# Side-chain swaps in an antibody Fv against a Macrococcus helix-turn-helix regulator

The site on this helix-turn-helix transcriptional regulator from Macrococcus poses a mixed chemical problem. Nonpolar helical surface lies beside charged side chains and short loops, so a binder has to cover greasy groups without burying polar ones unpaired. The binder here is an antibody Fv. All structures and effects are computational predictions, and no binding measurement enters this account.

Target sequence: MDLIKPPNLKLKQYMIEHDIKQKELAKVLGITQSLFSQKINENRSTFSLEEVRLLCAYLGLNMHEYFFEENVPKLGLKIKED

Starting design: VH: QVQLVQSGAEVKKPGSSVKVSCKASGYTITYSLLHWVRQAPGQGLEWMGWIFAYNDLTQYNEKFKGRVTITADKSTSTAYMELSSLRSEDTAVYYCARYPNPGLYWGQGTTVTVSS VL: DIQMTQSPSSLSASVGDRVTITCKASQNINNNLAWYQQKPGKAPKSLISSASSLQSGVPSRFSGSGSGTDFTLTISSLQPEDFATYFCQQDYSKPFTFGQGTKVEIK

This is the structural model for those sequences.
């Protein structure tokens, strides 16, 4: 089973918890807030590796945990020996 | 090993300026958020500002607006804090600190004494 | 500016005691609070971020709790190396302000 998570869920949760605005992080990356919104939602755009590195450096985040953690499998089969 | 090494102690007269350096070793400062914090004798800690060395983005505590300038030289992995128009109440130990939340790594501190 | 008020200003305790230090923010800062330890003549050392997240290498006898305006640092069993001054700091909004400090002394 695989569970498909919304894109960048850990980063989004971190931003909410710390009251960090997209505008602030867009400035860190040198991009518009509109483009940041596209990238964080993976709406026809994604963060480059350099942008991930910059976000993690600015926020003090573990890069693997926030950007490269594997998806939690959605259980497609309940049991097993089947 | 990551280290932040600051310049030596300074004695200054009122009205002058001081520039404290903070050299990073064990990594380049390009991908670093660096804070400057000071501590007057027997007092608490006071945040002065930060720099993100990648694009020189800065923000300052408004208490120091117009007197503090924070810069970085990526080629030497060194950040600088300059405080102008010094007053006796600026006597303090000045720290640089690497993010997160000025946090994992602090410089050893630079004592600045302002006296006539 | 957000004011951070620590209690007590100082305390005396013995090795093995449970020590509790509180920090109050003048407005809601969610969980945006850090705790630092500073020994005389030394730079501060980060203990806790985000109110409760223990920094790497910090002994598990240290813990943080709270959210909103009221925060607590707890040392479950005080050790000789824990005699120091402790500061809270908010990183919710600039300027990032510190509490005045709590000095923990040997009894």
């Amino acid at each position: 089973m695989d569970l498909i998570k919304p894109p960048n869920l850990k980063l989004k949760q971190y931003m909410i918890e710390h009251d960090i605005k997209q505008k602030e992080l867009a400035k860190v990356l040198g991009i518009t807030q509109s483009l940041f919104s596209q990238k964080i939602n993976e709406n026809r755009s994604t963060f480059s590796l350099e942008e991930v590195r910059l976000l993690c450096a600015y926020l003090g985040l573990n890069m693997h945990e926030y950007f490269f953690e594997e998806n939690v499998p959605k259980l497609g089969l309940k049991i097993k020996e089947d | 090993q990551v280290q932040l090494v600051q310049s030596g102690a300074e004695v200054k007269k009122p009205g002058s300026s001081v520039k404290v350096s903070c050299k990073a070793s064990g990594y380049t400062i390009t991908y670093s958020l660096l804070h400057w914090v000071r501590q007057a004798p027997g007092q608490g800690l006071e945040w002065m500002g930060w720099i993100f060395a990648y694009n020189d983005l800065t923000q300052y505590n408004e208490k120091f607006k117009g007197r503090v300038t924070i810069t970085a030289d990526k080629s030497t992995s060194t950040a600088y804090m300059e405080l102008s128009s010094l007053r006796s109440e600026d006597t303090a130990v000045y720290y640089c600190a690497r993010y997160p939340n000025p946090g994992l790594y602090w410089g050893q501190g630079t004592t600045v004494t302002v006296s006539s | 500016d957000i004011q951070m008020t620590q209690s007590p200003s100082s305390l005396s305790a013995s090795v093995g005691d449970r020590v509790t230090i509180t920090c109050k923010a003048s407005q809601n800062i969610n969980n945006n609070l850090a705790w630092y330890q500073q020994k005389p003549g030394k730079a501060p050392k980060s203990l806790i971020s985000s109110a409760s997240s223990l920094q790497s290498g910090v002994p598990s006898r240290f813990s943080g709790s709270g959210s909103g305006t009221d925060f607590t640092l707890t040392i479950s069993s005080l050790q000789p190396e824990d005699f120091a001054t402790y500061f809270c700091q908010q990183d919710y909004s600039k300027p990032f302000t510190f509490g005045q400090g709590t000095k923990v002394e040997i009894k």

Numbering runs sequentially along each chain and follows no antibody scheme. Binder residues are marked heavy or light, and the others belong to the target.

At the start, heavy Tyr31, Leu33, Trp50, Phe52 and Tyr54 cover a largely helical face formed by target Val28, Glu50, Arg53, Leu54, Ala57 and Tyr58. Heavy Asn55 hydrogen-bonds to the backbone of Val28. Along a polar rim, light Asn31, Asn32 and Tyr92 hydrogen-bond to Glu17, His18 and Asp19, respectively.

## The helical face and the polar rim

The first mutant changes heavy tyrosine 31 to tryptophan, and the predicted effect is negative. The tyrosine hydrogen-bonds to Glu50 and lies against Glu50, Arg53 and Leu54. Tryptophan is bulkier and lacks the hydroxyl, so it may fit poorly here, although the mutant's placement is too uncertain to show this.

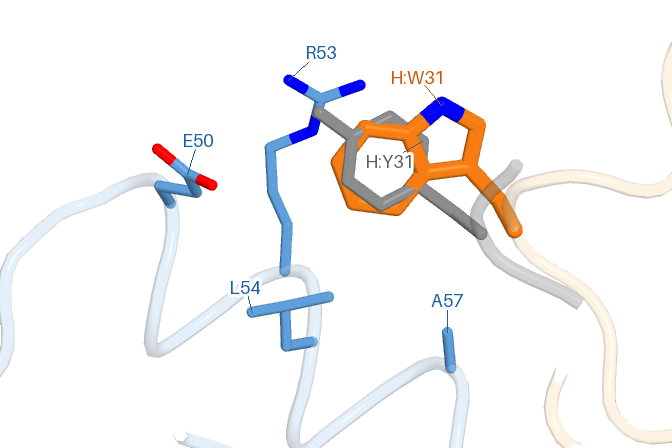
Heavy tyrosine 31 to tryptophan near Glu50, Arg53, Leu54 and Ala57, with the old side chain in gray, the new one in orange and target residues in blue. These views use one predicted model apiece and draw its polar contacts as dashes; the text counts only contacts that most of the models share.

Swapping light asparagine 32 to leucine is predicted to be severely damaging. The asparagine rests against His18 and hydrogen-bonds to it. Leucine is similar in size but cannot make that bond, a plausible cause of the loss. No reliable binding geometry emerges for this mutant.

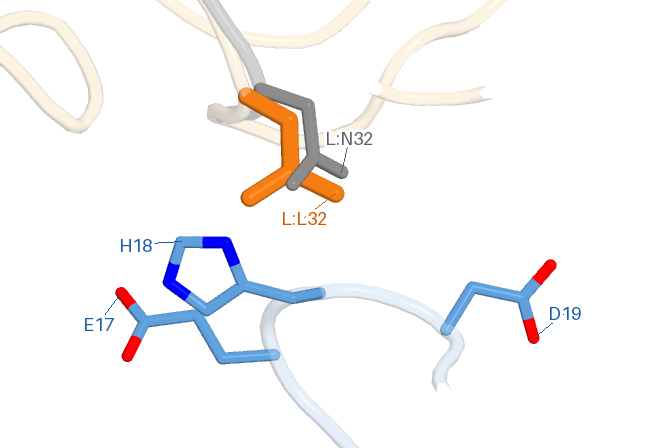
Light asparagine 32 to leucine near Glu17, His18 and Asp19, with the mutant laid onto the earlier design's pose.

Changing light tyrosine 92 to lysine is predicted to stabilize the complex, and this mutant becomes the best design so far. The tyrosine's hydrogen bond and close contact with Asp19 give way to a glancing approach to His18 and Asp19. Elsewhere, light Lys94 gains a salt bridge with Glu24, while light Asn31 loses its bond to Glu17. The benefit may come from this rearrangement or from added positive charge near acidic residues.

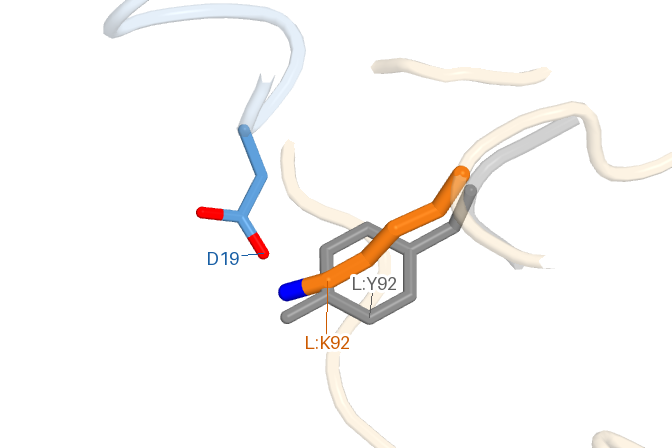
Light tyrosine 92 to lysine beside Asp19.

## Heavy CDR3 and the Gly60 loop

The swap of heavy proline 102 to glutamine is predicted to be tolerated, with no real gain, and is not kept. Neither residue holds a lasting contact with the target, so the new amide goes unused.

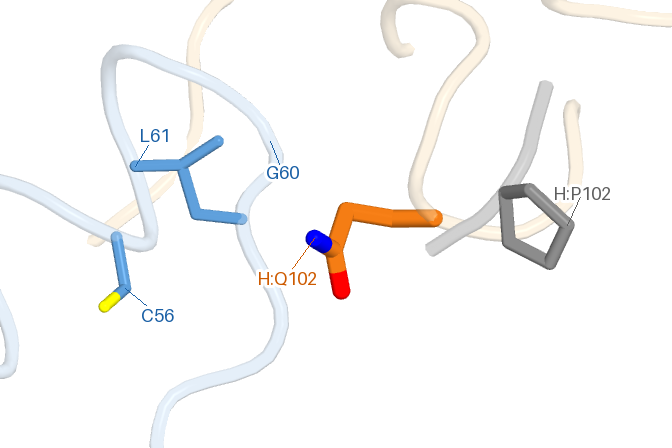
Heavy proline 102 to glutamine near Cys56, Gly60 and Leu61, with the old binder laid onto the new pose.

A mutant combining heavy proline 100 to glutamate with heavy proline 102 to glutamine scores above the best design so far, and both swaps carry forward. Heavy Pro100 only grazes Gly60, and the glutamate makes no steady contact. Heavy Gln102, however, now lies against Tyr14, hydrogen-bonds to it and to the Leu59 backbone, and pairs its own backbone with that of Gly60. Heavy Tyr99 also bonds to the Leu59 backbone, and light Asn30 settles against Glu17.

Proline restricts the backbone and has no amide hydrogen to donate, so removing both may let the loop reach the target. The glutamine alone is insufficient, and the glutamate is not tested alone.

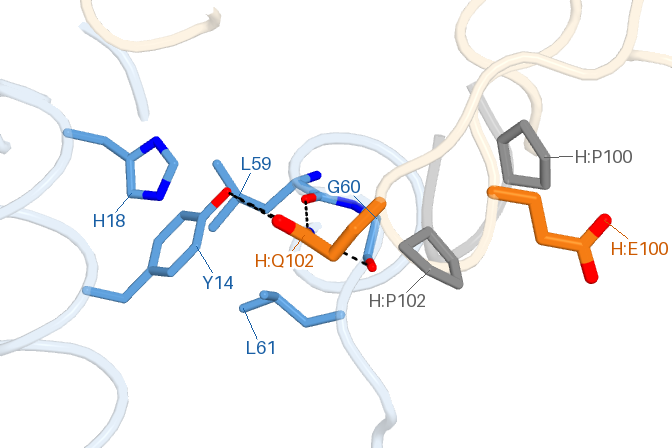
Heavy proline 100 to glutamate and proline 102 to glutamine, with Tyr14, His18, Leu59, Gly60 and Leu61.

## Contacts around His18 and Tyr58

Reverting light lysine 92 to tyrosine scores level with the best design so far, and the lysine stays. The ring lies against His18 and Asp19, which the lysine only brushes, and light Asn31 gains contact with Glu17. These gains may be offset elsewhere, since heavy Tyr99 loses its bond to the Leu59 backbone and light Asn30 leaves Glu17.

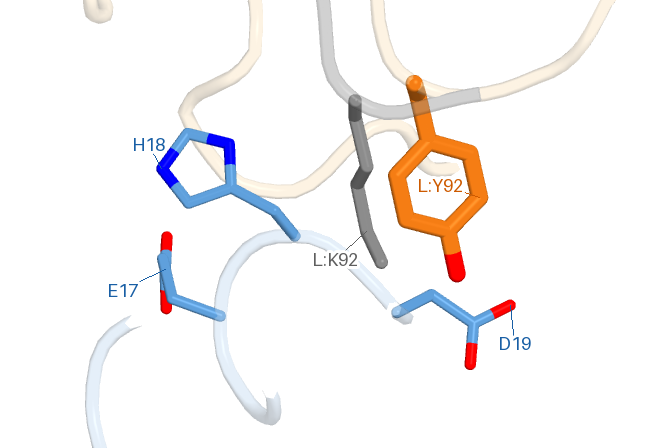
Light lysine 92 to tyrosine beside Glu17, His18 and Asp19.

Together, heavy phenylalanine 52 to tyrosine and light asparagine 32 to leucine are predicted to destabilize the complex. The binder shifts. Heavy Phe52 covers Val28, Leu54, Ala57 and Tyr58, but the tyrosine retains only Leu54, perhaps because its hydroxyl suits this nonpolar patch poorly. Light Leu32 still touches His18 but loses the asparagine's hydrogen bonds to His18 and the Glu17 backbone. Since the leucine is damaging by itself in an earlier design, the tyrosine's share is unclear.

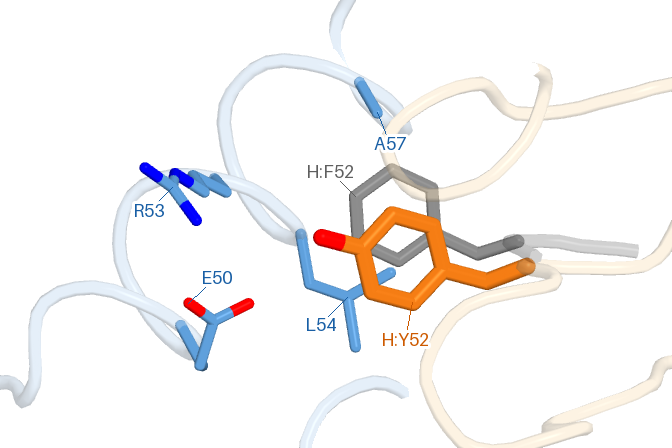
Heavy phenylalanine 52 to tyrosine near Glu50, Arg53, Leu54 and Ala57, with the old binder laid onto the new pose.

For light asparagine 32 to serine, the predicted effect is neutral, and the asparagine is retained. Serine preserves the hydrogen bonds to His18 and the Glu17 backbone, as well as the contact against His18. Set beside leucine, this suggests that hydrogen bonding matters more here than filling space.

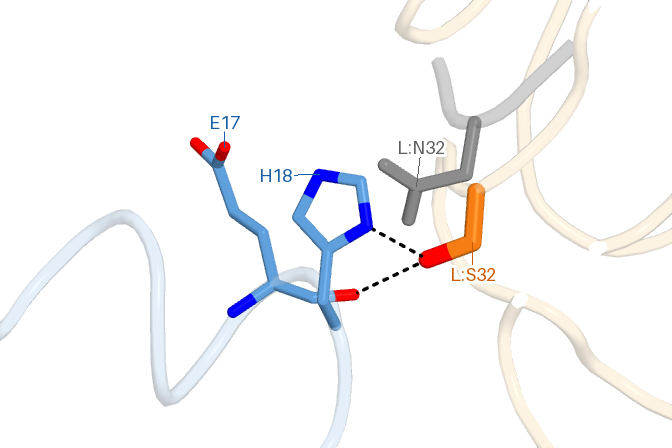
Light asparagine 32 to serine beside Glu17 and His18.

The mutant with heavy leucine 33 to threonine scores below the best design so far. Leucine presses against the Tyr58 ring, whereas the shorter, more polar threonine hardly reaches Ala57 or Tyr58. Lost nonpolar contact is the likely cost, and light Asn30 also slips off Glu17.

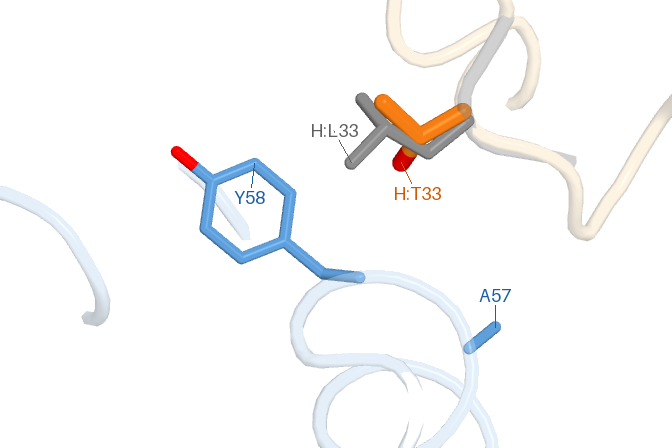
Heavy leucine 33 to threonine beside Ala57 and Tyr58.

Pairing light asparagine 30 to leucine with light proline 95 to arginine is predicted to be advantageous, and both join the best design so far. The leucine keeps the asparagine's contact with Glu17 but gives up its bond to that residue's backbone. Light position 95 has no steady target contact before or after.

Further away, heavy Tyr54 gains a hydrogen bond to Glu50 and light Lys94 comes to rest on Tyr58, while heavy Tyr99 and light Asn32 lose their bonds to the target backbone. The local contacts do not explain the gain, and neither swap can be credited alone.

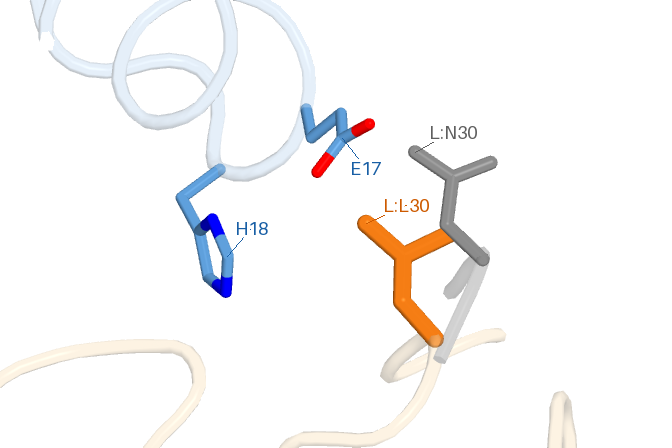
Light asparagine 30 to leucine beside Glu17 and His18.

## The loops at Gly60 and beside Val28

Heavy tyrosine 99 to glutamate has a strongly negative predicted effect. The ring lies over Leu59 and Gly60, and its replacement leaves the binder with no dependable position on the target. Glutamate probably removes a broad contact surface and brings a charge close to a nonpolar side chain and backbone carbonyls.

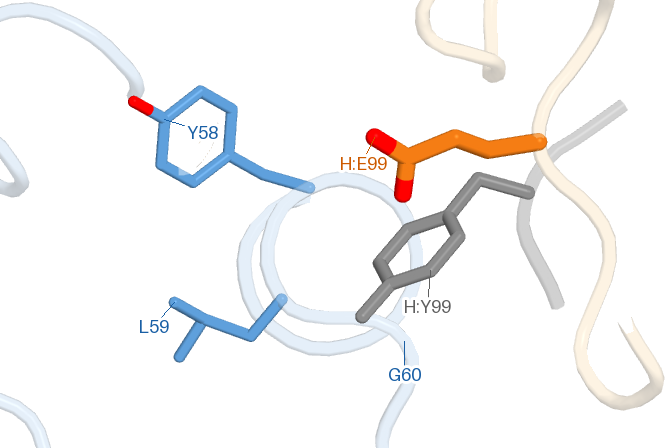
Heavy tyrosine 99 to glutamate near Tyr58, Leu59 and Gly60.

Exchanging heavy asparagine 101 to tyrosine is predicted to be tolerated but brings no advantage, so it is dropped. Both residues hydrogen-bond to Gly60 from backbone to backbone, an interaction that needs no particular side chain. The ring's added contact with Asn62 appears to count for little.

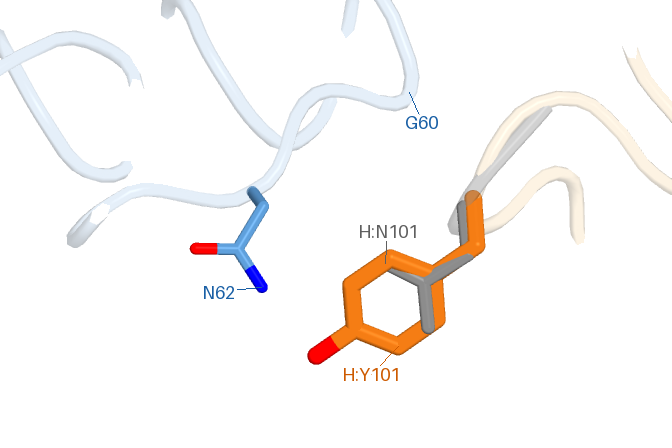
Heavy asparagine 101 to tyrosine beside Gly60 and Asn62.

Heavy asparagine 55 to leucine is predicted to destabilize the complex. The amide hydrogen-bonds to the backbone of Lys27 and Val28 at the end of a helix, where carbonyls are typically free to accept a donor. Leucine can only lean on Val28. Heavy Leu33 also loses Tyr58, heavy Phe52 loses Leu54, and heavy Tyr54 loses its bond to Glu50. New bonds from heavy Asn101 to Asn62 and from light Lys92 to the Glu17 backbone apparently fail to compensate.

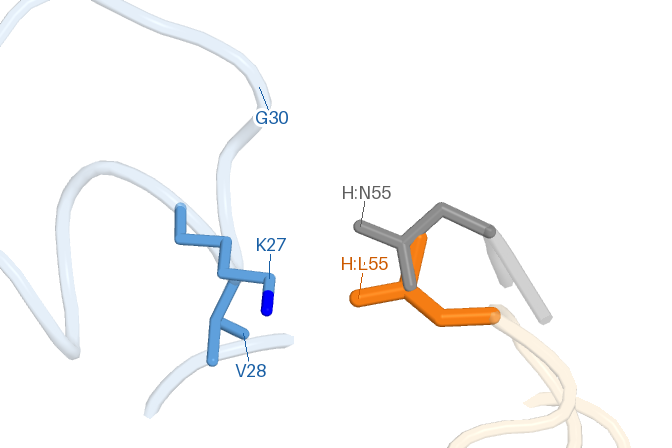
Heavy asparagine 55 to leucine near Lys27, Val28 and Gly30.

## The surface from Glu50 to Tyr58

A mutant carrying heavy serine 32 to glutamine and heavy phenylalanine 52 to tyrosine scores below the best design so far. The glutamine, like the serine, only skims Ala57. The tyrosine keeps Leu54 and Ala57 but loses Val28 and Tyr58. Nearby, heavy Tyr31 leaves Leu54 and moves its hydrogen bond from Glu50 to Arg53, and heavy Tyr54 also stops bonding to Glu50. Reduced coverage by heavy Tyr52 is again a plausible cause, though this swap is never isolated.

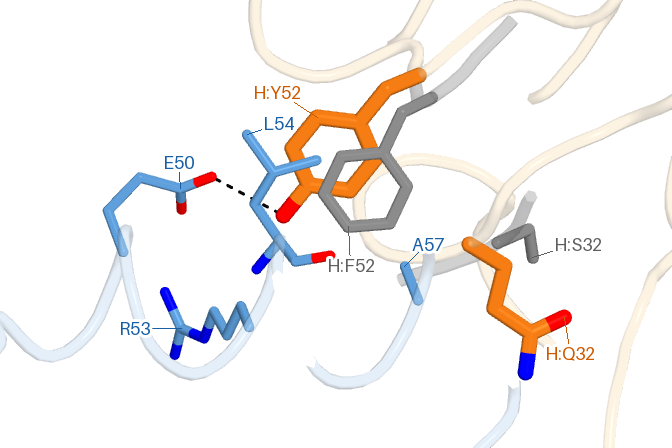
Heavy serine 32 to glutamine and phenylalanine 52 to tyrosine near Glu50, Arg53, Leu54 and Ala57, with the old binder laid onto the new pose.

The combination of heavy tyrosine 31 to aspartate and heavy leucine 33 to tyrosine is predicted to be highly damaging. Aspartate removes the ring that spans Glu50, Arg53 and Leu54 and may be repelled by Glu50, while the new tyrosine may crowd Tyr58. With no trustworthy model of the bound mutant, these possibilities cannot be separated.

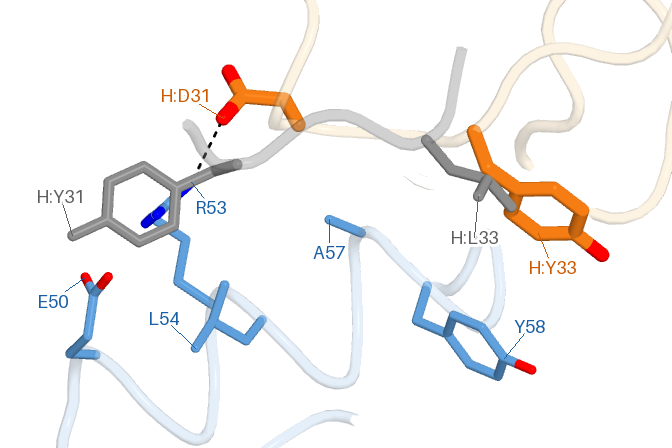
Heavy tyrosine 31 to aspartate and leucine 33 to tyrosine near Glu50, Arg53, Leu54, Ala57 and Tyr58.

## The edges of the site

When heavy glutamine 102 to proline accompanies light asparagine 32 to arginine, the predicted effect is negative. Proline forfeits the glutamine's hydrogen bonds to Tyr14 and to the backbone of Leu59 and Gly60. Heavy Tyr99 loses Leu59, although heavy Asn101 draws closer to Gly60. The arginine touches His18 without hydrogen-bonding to it. Each swap removes polar pairing, so either could be responsible.

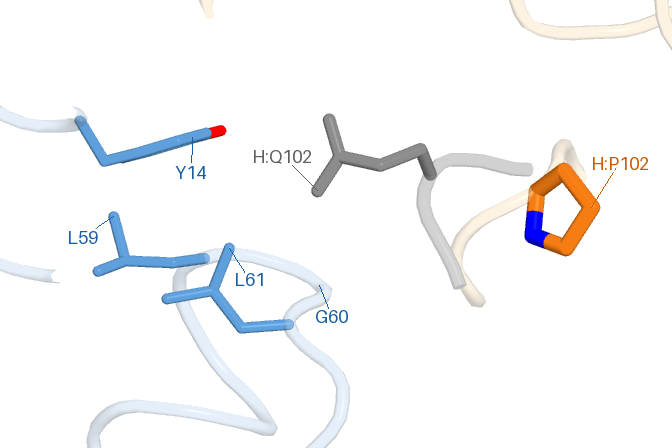
Heavy glutamine 102 to proline near Tyr14, Leu59, Gly60 and Leu61.

The swap of heavy leucine 57 to isoleucine scores about even with the best design so far and is set aside. Leucine touches Lys27 and Val28, while its isomer reaches only Lys27. The Val28 contact therefore seems dispensable at this position.

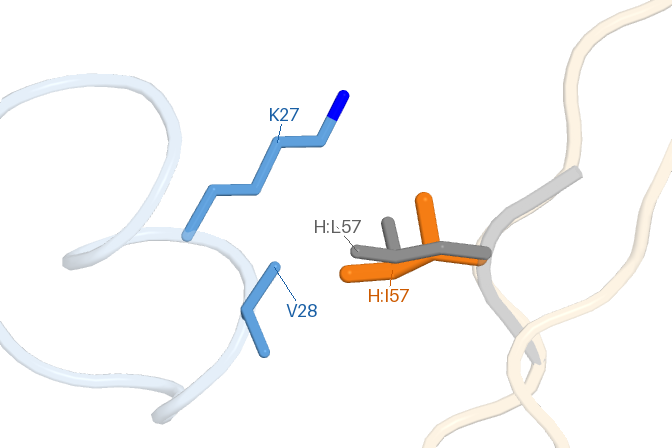
Heavy leucine 57 to isoleucine beside Lys27 and Val28.

Light lysine 92 to tyrosine, tried in the current background, is predicted to stabilize the complex and is kept. The lysine makes only fleeting contact with Glu17, His18 and Asp19. The tyrosine lies against His18 and hydrogen-bonds to the Glu17 backbone, whereas at the start it bonds to Asp19. This swap is neutral before light Leu30 and Arg95 arrive, which suggests that they alter how the ring can sit.

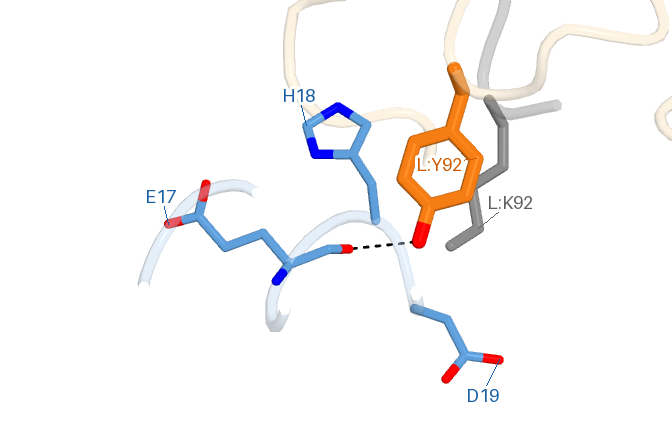
Light lysine 92 to tyrosine, with Glu17, His18 and Asp19.

## What the target favors

This last mutant is the best design overall. It scores far above the start, and its interface is modelled with confidence. It carries heavy Glu100 and Gln102 and light Leu30 and Arg95, with light Tyr92 restored.

Final design: VH: QVQLVQSGAEVKKPGSSVKVSCKASGYTITYSLLHWVRQAPGQGLEWMGWIFAYNDLTQYNEKFKGRVTITADKSTSTAYMELSSLRSEDTAVYYCARYENQGLYWGQGTTVTVSS VL: DIQMTQSPSSLSASVGDRVTITCKASQNILNNLAWYQQKPGKAPKSLISSASSLQSGVPSRFSGSGSGTDFTLTISSLQPEDFATYFCQQDYSKRFTFGQGTKVEIK

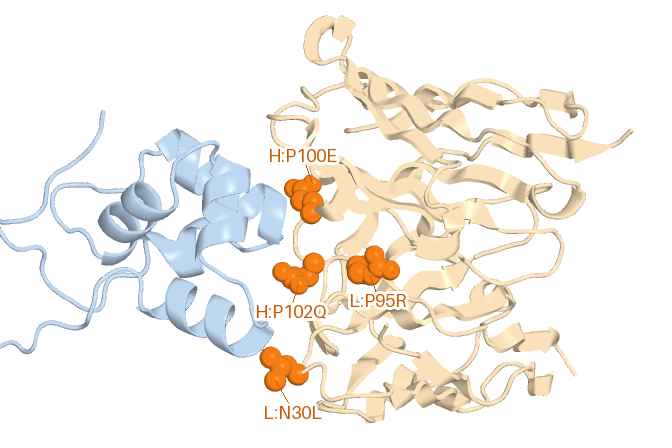
The whole final complex, with the target in pale blue, the binder in pale orange and the side chains that differ from the start as orange spheres.

The predictions favor close-fitting aromatic and aliphatic side chains over the helical face. Heavy Tyr31 covers Glu50, Arg53 and Leu54, even without its original hydrogen bond. Heavy Phe52 spans the patch from Val28 to Tyr58, heavy Leu33 meets Tyr58, and heavy Tyr99 covers Leu59 and Gly60. Heavy Trp50 and Tyr54 add contact but remain untested.

Around this face, the predictions favor neutral hydrogen-bonding groups: heavy Asn55 for the backbone of Lys27 and Val28, heavy Gln102 together with Glu100 for the backbone of Leu59 and Gly60, and asparagine or serine at light 32 for His18. Light Leu30 and Arg95 are supported only as a pair, and in their presence tyrosine is preferred to lysine at light 92. Heavy 57 and 101 accept the alternatives tried.

The predictions disfavor leucine at light 32 or heavy 55, tryptophan at heavy 31, threonine at heavy 33 and glutamate at heavy 99. Tyrosine at heavy 33 or 52, aspartate at heavy 31, arginine at light 32 and a return to proline at heavy 102 also merit caution, although that evidence comes only from paired swaps.